# Substitutions at the interface of a minibinder and a streptococcal DUF600 protein

Target, a DUF600 family protein from an unclassified Streptococcus: MTVENLIQEKIKELLQSIANSIPVEWDDLYVNVEMANDGGSIYFDFKSSDDEKYHYSLSIPNDFSIDSTIFSQLNNQQFEISRELWEIFTRHNMATWSRAIILFVNGKLDVKFDYAPWMESTYGPTTRRNFFKYQYLGFQPRTEKEDSLFKEMEEFQKKFQRLIKLKK

Starting minibinder, 83 residues: NVILRRRFGGIQVDARPAGTLPDGRLVYEFTIRSEAEDEFEWLLRALVRIMLAALGEDPADFLIIPVTTEDEPGVFLYRAVQR

Folding the sequences together gives this model.
């Protein structure tokens, strides 16, 4: 099995695990995975088939009256699968991403890798969550300061994408 | 059932045991409260590592996982899961 096939199968496993944790029919899915040597995180947003509202993964227990202990176990499984995905890249000496964005929108799957060192940065978890919502969920800056911050973060991200291309 | 509390300037960190995973790996939970609405990620993770060491653990044995909520500005939740 090629490394590409290993990656594709792990992404499929992750998406199946995420889908199993969503208690309603859904149309669109936006997954954020962050990784570093000493940790990482996963969350997602989905658009319910019944409304046009985005639902945050960590709000599923409250939004749908799901036992928070049960959801926490599912979220941990999602993290472990995400960690396994990340480890495929390190084991095969591939460029190691710090963030993976997995989108299933309009019936199409797209996977984007981000190499900016977010987990070692000055951008905290609230700022990074708002940036993800800005990039993918239509969240608008609430102030001029926040608008400038998101533009700074876009430049930070682009800087590391260019460095990866130059290493070839 | 906070088992350790430390203050680092305008930041307070509470540590709680969170049991074990089914395979026996330890889990701790941390609540970090700051006067600021957000904090640098590297600082928050460093504080979790300091707290793990104070609990008698080797921080290198743990994966540090932010639990990113949207409910309270200046409150950060982390789970540390033994490798």
């Amino acid at each position: 099995m090629t490394v590409e096939n290993l990656i594709q199968e792990k992404i499929k496993e992750l998406l199946q695990s995420i889908a199993n944790s969503i208690p309603v029919e859904w149309d669109d899915l936006y997954v954020n995975v962050e990784m570093a040597n000493d940790g990482g995180s996963i969350y997602f947003d989905f658009k319910s088939s019944d409304d046009e509202k985005y639902h945050y993964s960590l709000s599923i227990p409250n939004d749908f009256s799901i036992d928070s202990t049960i959801f926490s176990q599912l979220n941990n499984q999602q993290f472990e699968i995400s960690r396994e995905l990340w480890e495929i890249f390190t084991r095969h000496n591939m460029a190691t991403w710090s963030r993976a964005i997995i989108l299933f929108v309009n019936g199409k799957l797209d996977v984007k890798f981000d190499y900016a060192p977010w987990m070692e940065s000055t951008y905290g978890p609230t700022t990074r969550r708002n940036f993800f919502k800005y990039q993918y969920l239509g969240f608008q800056p609430r102030t001029e300061k926040e608008d400038s911050l998101f533009k700074e973060m876009e430049e930070f991200q682009k800087k590391f994408q260019r460095l990866i291309k130059l290493k070839k | 059932n906070v088992i350790l509390r430390r203050r680092f300037g305008g930041i307070q960190v509470d540590a709680r045991p969170a049991g074990t995973l089914p395979d026996g790996r330890l889990v701790y939970e941390f609540t970090i409260r700051s006067e600021a609405e957000d904090e640098f990620e590297w600082l928050l993770r460093a504080l979790v590592r300091i707290m793990l060491a104070a609990l008698g653990e080797d921080p290198a044995d743990f994966l540090i996982i932010p639990v990113t909520t949207e409910d309270e500005p200046g409150v950060f939740l982390y789970r540390a899961v033994q490798r």

On one side of the site, binder strand 4 paired with the target's N37–G40 loop, beside a helix carrying target F79, E80 and R83. On the other, binder helix 1 and nearby loops met the target's M119–K133 stretch. All structures here were computed, and every statement about binding came from a prediction, not a measurement.

Each step was made on the working design, the best one up to that point, and compared with it. Residues belong to the binder unless marked as the target's.

## Helix 1, strand 4 and their surroundings

Step 1 made E37D/F40P in the loop before helix 1, where E37 grazed target T126 and F40 rested on target T122. The pair was predicted to be helpful and entered the working design. D37 and P40 made much the same contacts, leaving the gain unexplained. Proline may have steadied the turn into the helix, but neither substitution was tried alone.

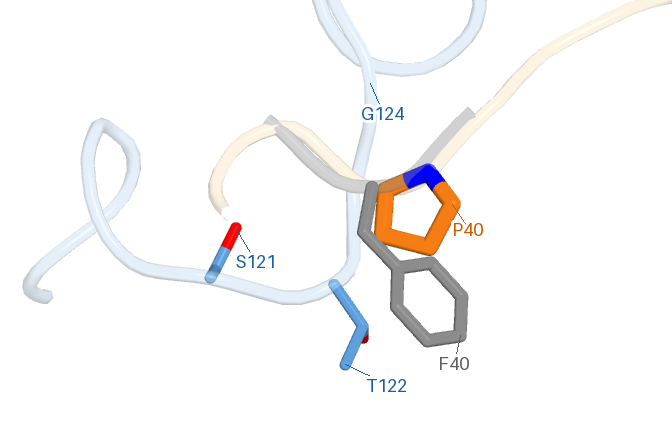
F40P beside target S121, T122 and G124, with the old side chain gray, the new one orange and target residues blue. These views use one predicted model apiece and draw its polar contacts as dashes; the text goes by what most predictions agree on, which may be fewer bonds.

Step 2 was R25H/R49K/F62A. R25 and R49 formed salt bridges with target E80 and D38, respectively, while F62 only brushed the latter. Predicted to be harmless but no better, the set was left behind. K49 kept its bridge and H25 had no lasting contact, suggesting that the bridge to target E80 was dispensable.

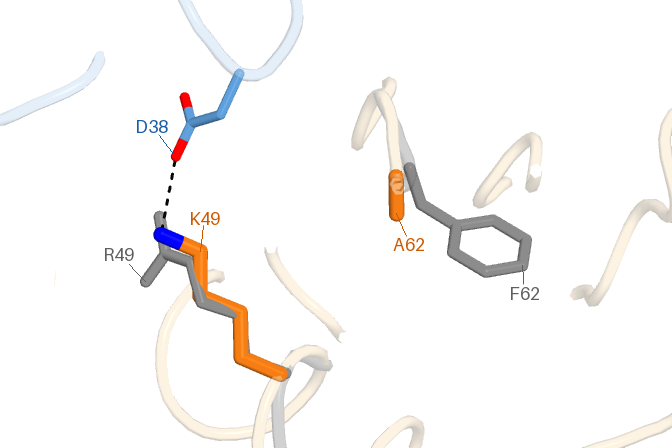
R49K and F62A near target D38.

In step 3, R45W/I64H/T68F, the arginine had bridged to target D38, I64 had paired with the target loop's backbone, and T68 had bonded through its backbone to target Y56 while touching target P125 and R129. The changes were predicted to be harmful. H64 preserved the pairing, but W45 offered only packing and F68 lost the hydrogen bond. Either missing polar contact could have mattered.

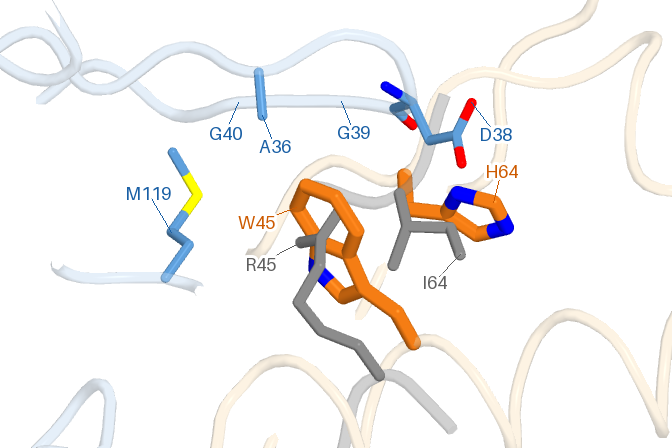
R45W and I64H with target A36, D38, G39, G40 and M119.

Step 4, R25Y/W42N/T68L, revisited R25 and T68 and replaced helix residue W42, which lay against target T122 and shared a backbone hydrogen bond with target S121. This was also predicted to be harmful. N42 and L68 retained their backbone bonds, while Y25 lost the bridge and L63 left target F79. No single cause stood out.

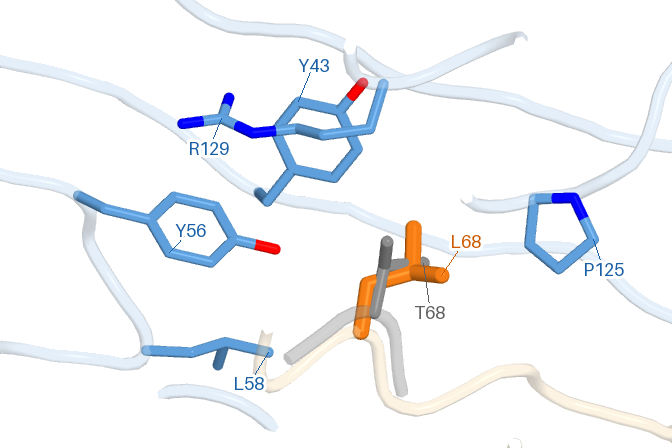
T68L among target Y43, Y56, P125 and R129.

L44I/T68S/R79K followed in step 5. L44 and T68 both touched target P125, and R79 skimmed target N76. The prediction was harmful, despite a new hydrogen bond from K79 to target N76. I44 still reached the proline, but S68 kept only its backbone bond, so looser packing may have contributed.

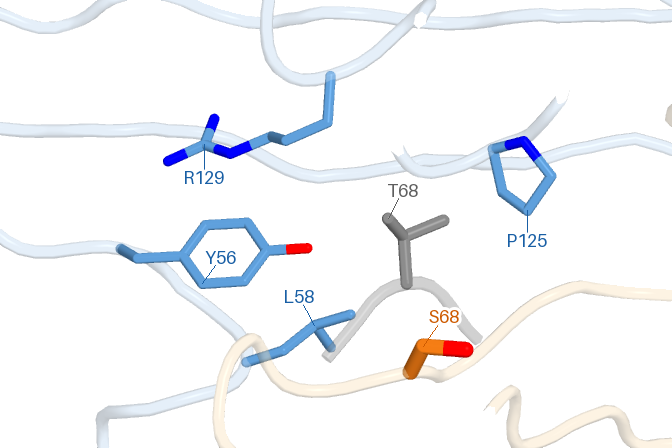
T68S with target Y56, L58, P125 and R129.

Step 6 combined R25F/E39D/L63W. Besides the bridging R25, it replaced E39, at the fringe of target T122, G124 and P125, and L63, which covered target D38, G39, F79 and R83. It was predicted to be harmful. W63 covered the same patch, F25 made no stable contact, and R45 lost its hold on target M119 and the backbone of target D38. The cost may have been partly indirect.

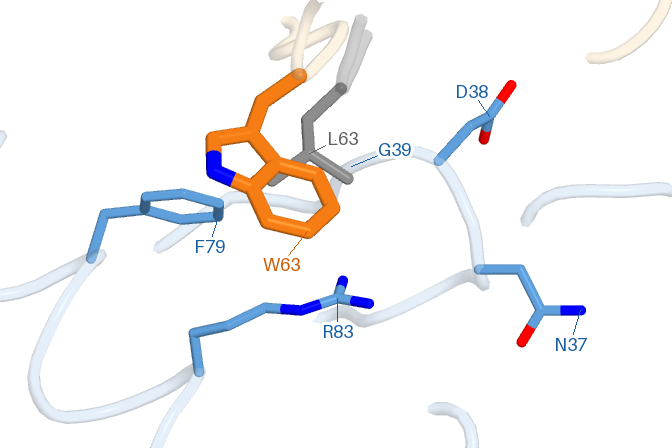
L63W beside target D38, G39, F79 and R83.

Step 7 introduced L44M/R49L/Y78I, where L44 sat on target P125, Y78 grazed it from strand 5, and R49 paired with target D38. The combination came out as harmful in the prediction. M44 stayed on the proline, while L49 and I78 held no contact. Since lysine had been tolerated at 49, losing the positive charge was a plausible cause.

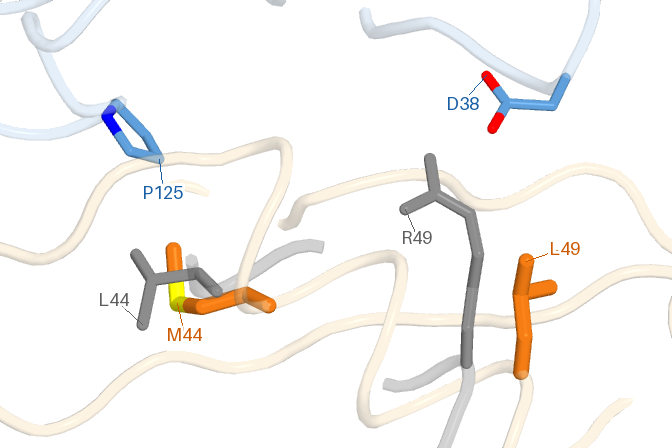
L44M and R49L with target P125 and D38.

Step 8, R25D/E41T, replaced the salt-bridge partners of target E80 and R128; E41 also lay against target M119. The pair was predicted to be harmful. T41 still touched that methionine but offered the arginine only a hydrogen bond, and D25 made no lasting contact. Weaker charge pairing at either place could account for the result.

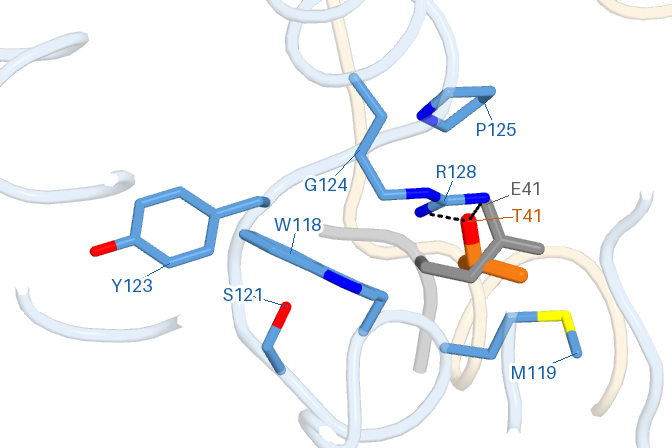
E41T among target M119, S121, P125 and R128.

Step 9 made L63N/P66N/Y78F. On strand 4, L63 covered its patch around target F79 and P66 rested on target S41 and M119, while Y78 had only a glancing contact with target P125. Predicted to be helpful, all three were carried forward. N63 touched only target F79, F78 had no steady partner, and N66 gained a backbone hydrogen bond with target G40. Elsewhere, binder D38 added bonds to target T126. Proline lacks a backbone NH, so replacing it may have extended the strand pairing, although that substitution was not isolated.

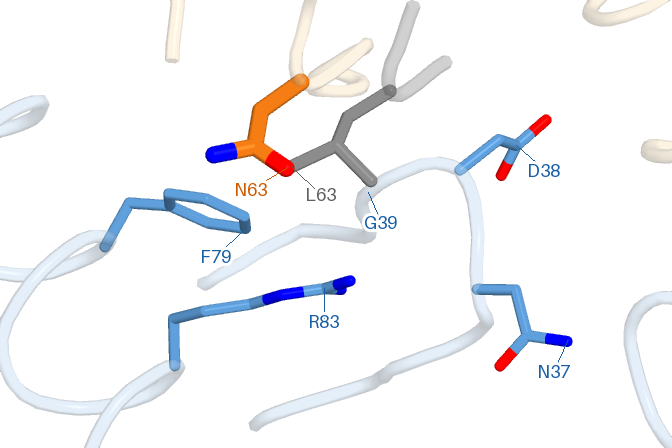
L63N near target D38, G39, F79 and R83.

## Contacts around target D38 and R128

Step 10 applied I64R/R83Q to the new working design. I64 paired with the backbone of target D38 and G40, and binder R83 bonded to target N37 while lying near the like-charged target R83. The result was predicted to be harmless, with no gain, and was not kept. R64 retained the pairing and added a bridge to target D38, while Q83 disengaged. An extra salt bridge apparently did not guarantee improvement.

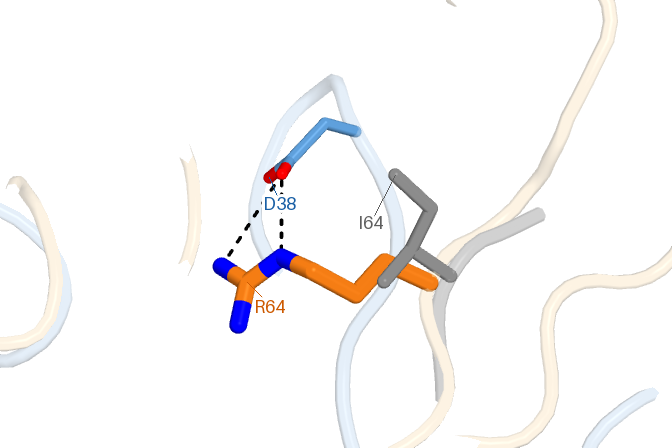
I64R next to target D38.

In step 11, W42E/N63W, the tryptophan had touched target E120 and bonded to the backbone of target M119, and N63 had touched target F79. The predicted effect was neutral, leaving the working design unchanged. W63 spread over target D38, G39, F79 and R83, while E42 sat near the like charge of target E120. Their effects may have been small or may have cancelled.

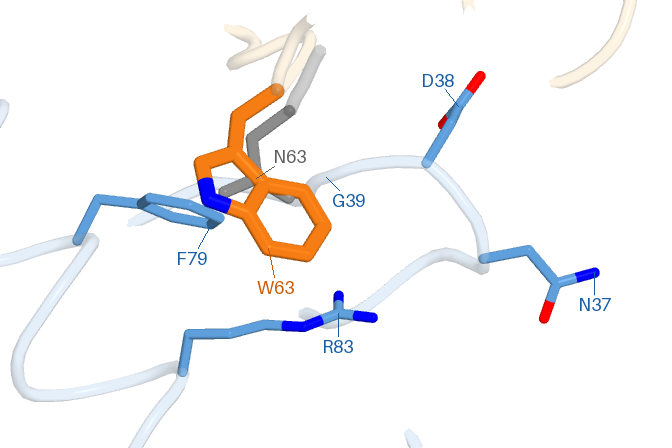
N63W with target N37, D38, G39, F79 and R83.

Step 12 was E41K/I64L, replacing the partner of target R128 and the isoleucine paired with the target loop. It was predicted to be severely harmful. L64 kept the backbone bonds, but K41 put a positive charge beside target R128, and neighbouring W42 lost its contacts with target M119 and E120. Charge reversal was the likeliest cause, particularly as position 64 had accepted arginine.

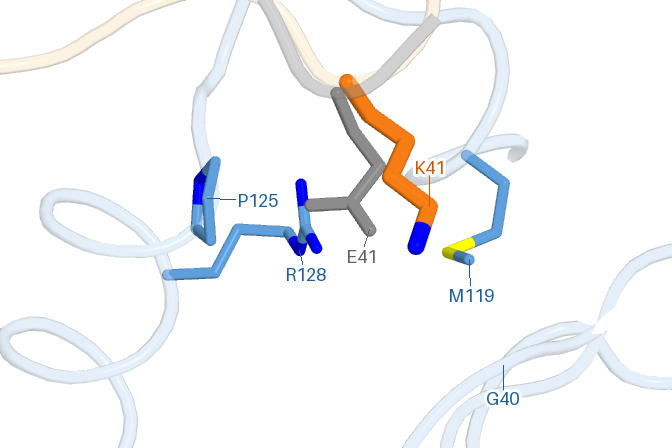
E41K beside target G40, M119, P125 and R128.

## The binder's loops and the patch at target F79

Step 13 tried T68A/F76L/R83F. T68 bonded to target Y56, F76 on strand 5 lay over target P125, and binder R83 bonded to target N37. The set was predicted to be harmful. A68 kept its backbone bond, L76 still met the proline, and F83 disengaged, as the tolerated glutamine had. The contacts gave no clear explanation, although aromatic rings often stack well on proline.

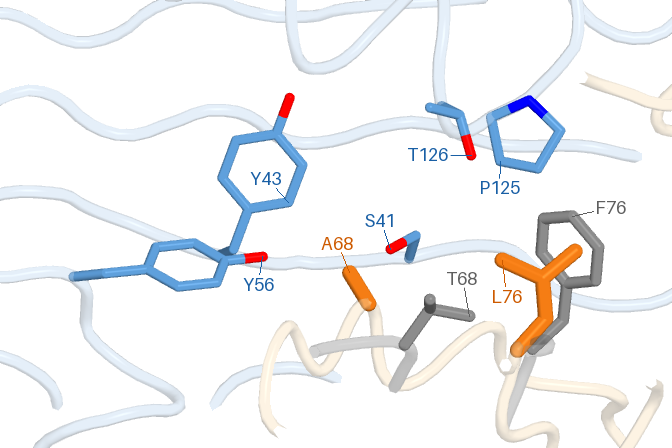
T68A and F76L with target Y43, Y56 and P125.

Step 14, A36P/N63W, changed a loop alanine with no regular target partner and the asparagine on target F79. It was predicted to be harmless and was not adopted. P36 stayed out of contact, and W63 covered the wider patch while binder R83 lost its bond to target N37. More bulk at 63 seemed to buy little.

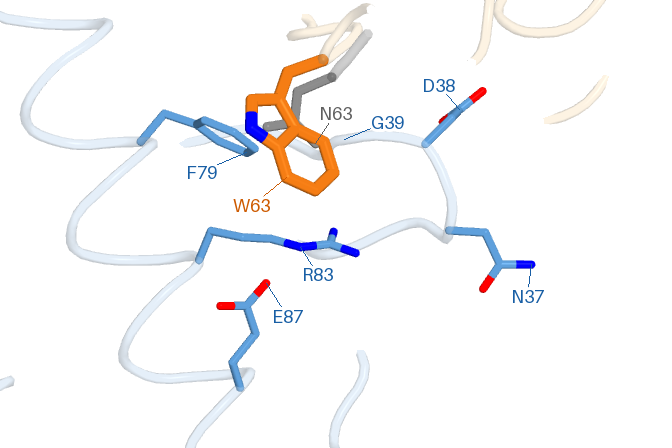
N63W near target D38, F79, R83 and E87.

Step 15 made R25E/D38A/R83F. R25 and R83 engaged target E80 and N37, while binder D38 hydrogen-bonded to the backbones and side chains of target T126 and T127. A harmful effect was predicted. A38 merely brushed target T122, and the other two held no contact. Aspartate suits the exposed NH groups at the start of a helix, making its loss a likely cause, though an acid at 25 could also have hurt.

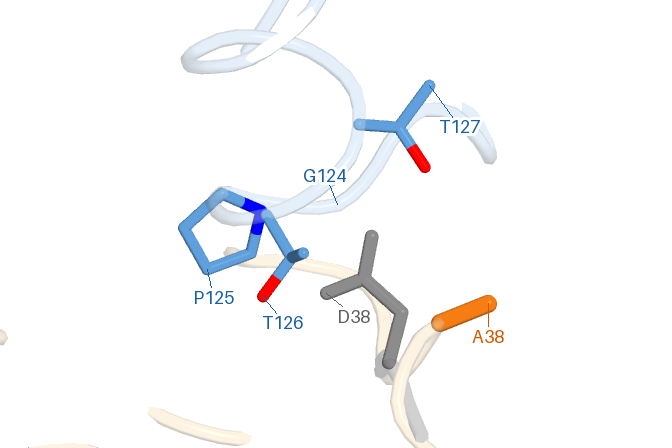
D38A beside target G124, P125, T126 and T127.

For step 16, E57H/N63W, the old residues were a loop glutamate without a stable target contact and the asparagine against target F79. Predicted binding was essentially unchanged, so the working design stood. H57 found no partner, and the broader packing of W63 again appeared to add nothing overall.

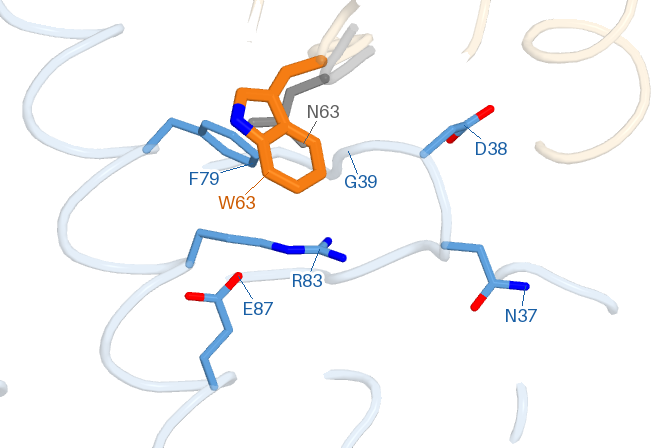
N63W among target N37, G39, F79 and E87.

Step 17, N63W/T68F, replaced the residues meeting target F79 and Y56. The pair was predicted to be harmless, without earning a place. W63 packed as before, and F68 kept the backbone bond while reaching target T126 and R129. Phenylalanine could evidently fit here, so its size alone was unlikely to explain step 3.

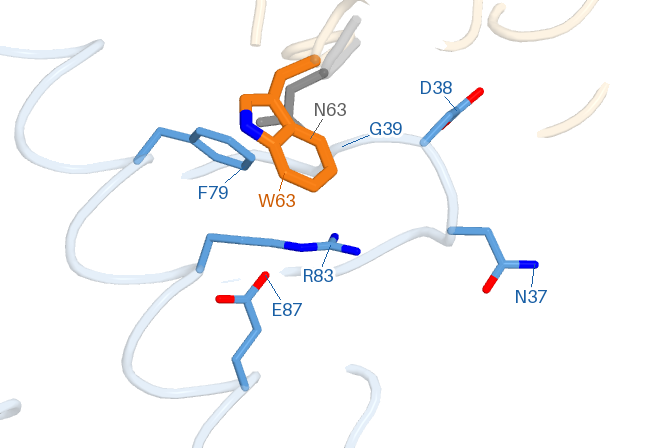
N63W with target D38, G39, F79 and R83.

Step 18 was D37E/N63W/L77R. D37 grazed target T126, N63 touched target F79, and L77 on strand 5 had no consistent partner. This too was predicted to be neutral and was set aside. E37 remained peripheral, R77 made no contact, and W63 filled its usual patch. Tolerance of the reversion hinted that F40P had mattered more in step 1.

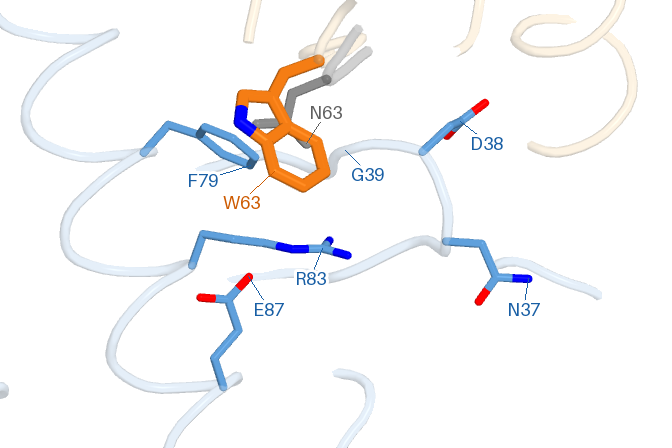
N63W alongside target N37, D38, F79 and R83.

## The whole interface

The best design came from step 9 and carried E37D/F40P/L63N/P66N/Y78F. It was predicted to bind far better than the start, with a confidently modelled interface.

Its sequence: NVILRRRFGGIQVDARPAGTLPDGRLVYEFTIRSEADDEPEWLLRALVRIMLAALGEDPADFNIINVTTEDEPGVFLFRAVQR

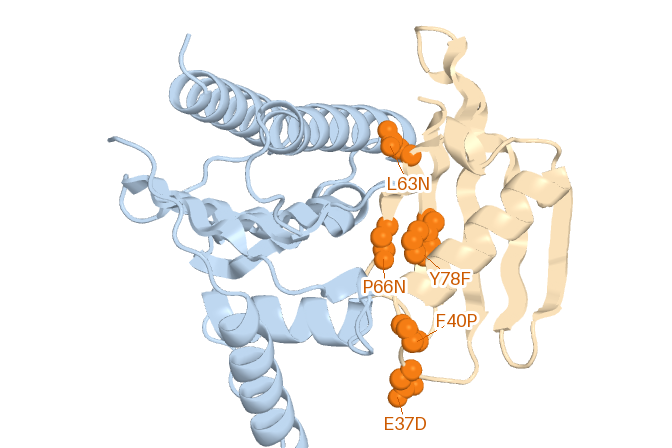
The final complex, with the target pale blue, the binder pale orange and side chains that differ from the start as orange spheres.

The predictions favored acids facing the target helix that begins at P125: binder E41 against target R128 had the strongest support, followed by binder D38 at target T126 and T127. Target D38 was best served by positive partners, arginine at 45 and arginine or lysine at 49. Strand 4 carried the backbone pairing, with some freedom of side chain at 64 and asparagine rather than proline at 66. The favored design also kept L44 and F76 on target P125, the backbone bond from 68 to target Y56, and E70, never varied, bridging to target R129 and K133.

Because substitutions came in groups, these preferences remain inferences. The predictions argued most against a positive charge at 41, and also against nonpolar replacements at 38, 45 and 49. Enlarging 63 to tryptophan added contact without predicted benefit.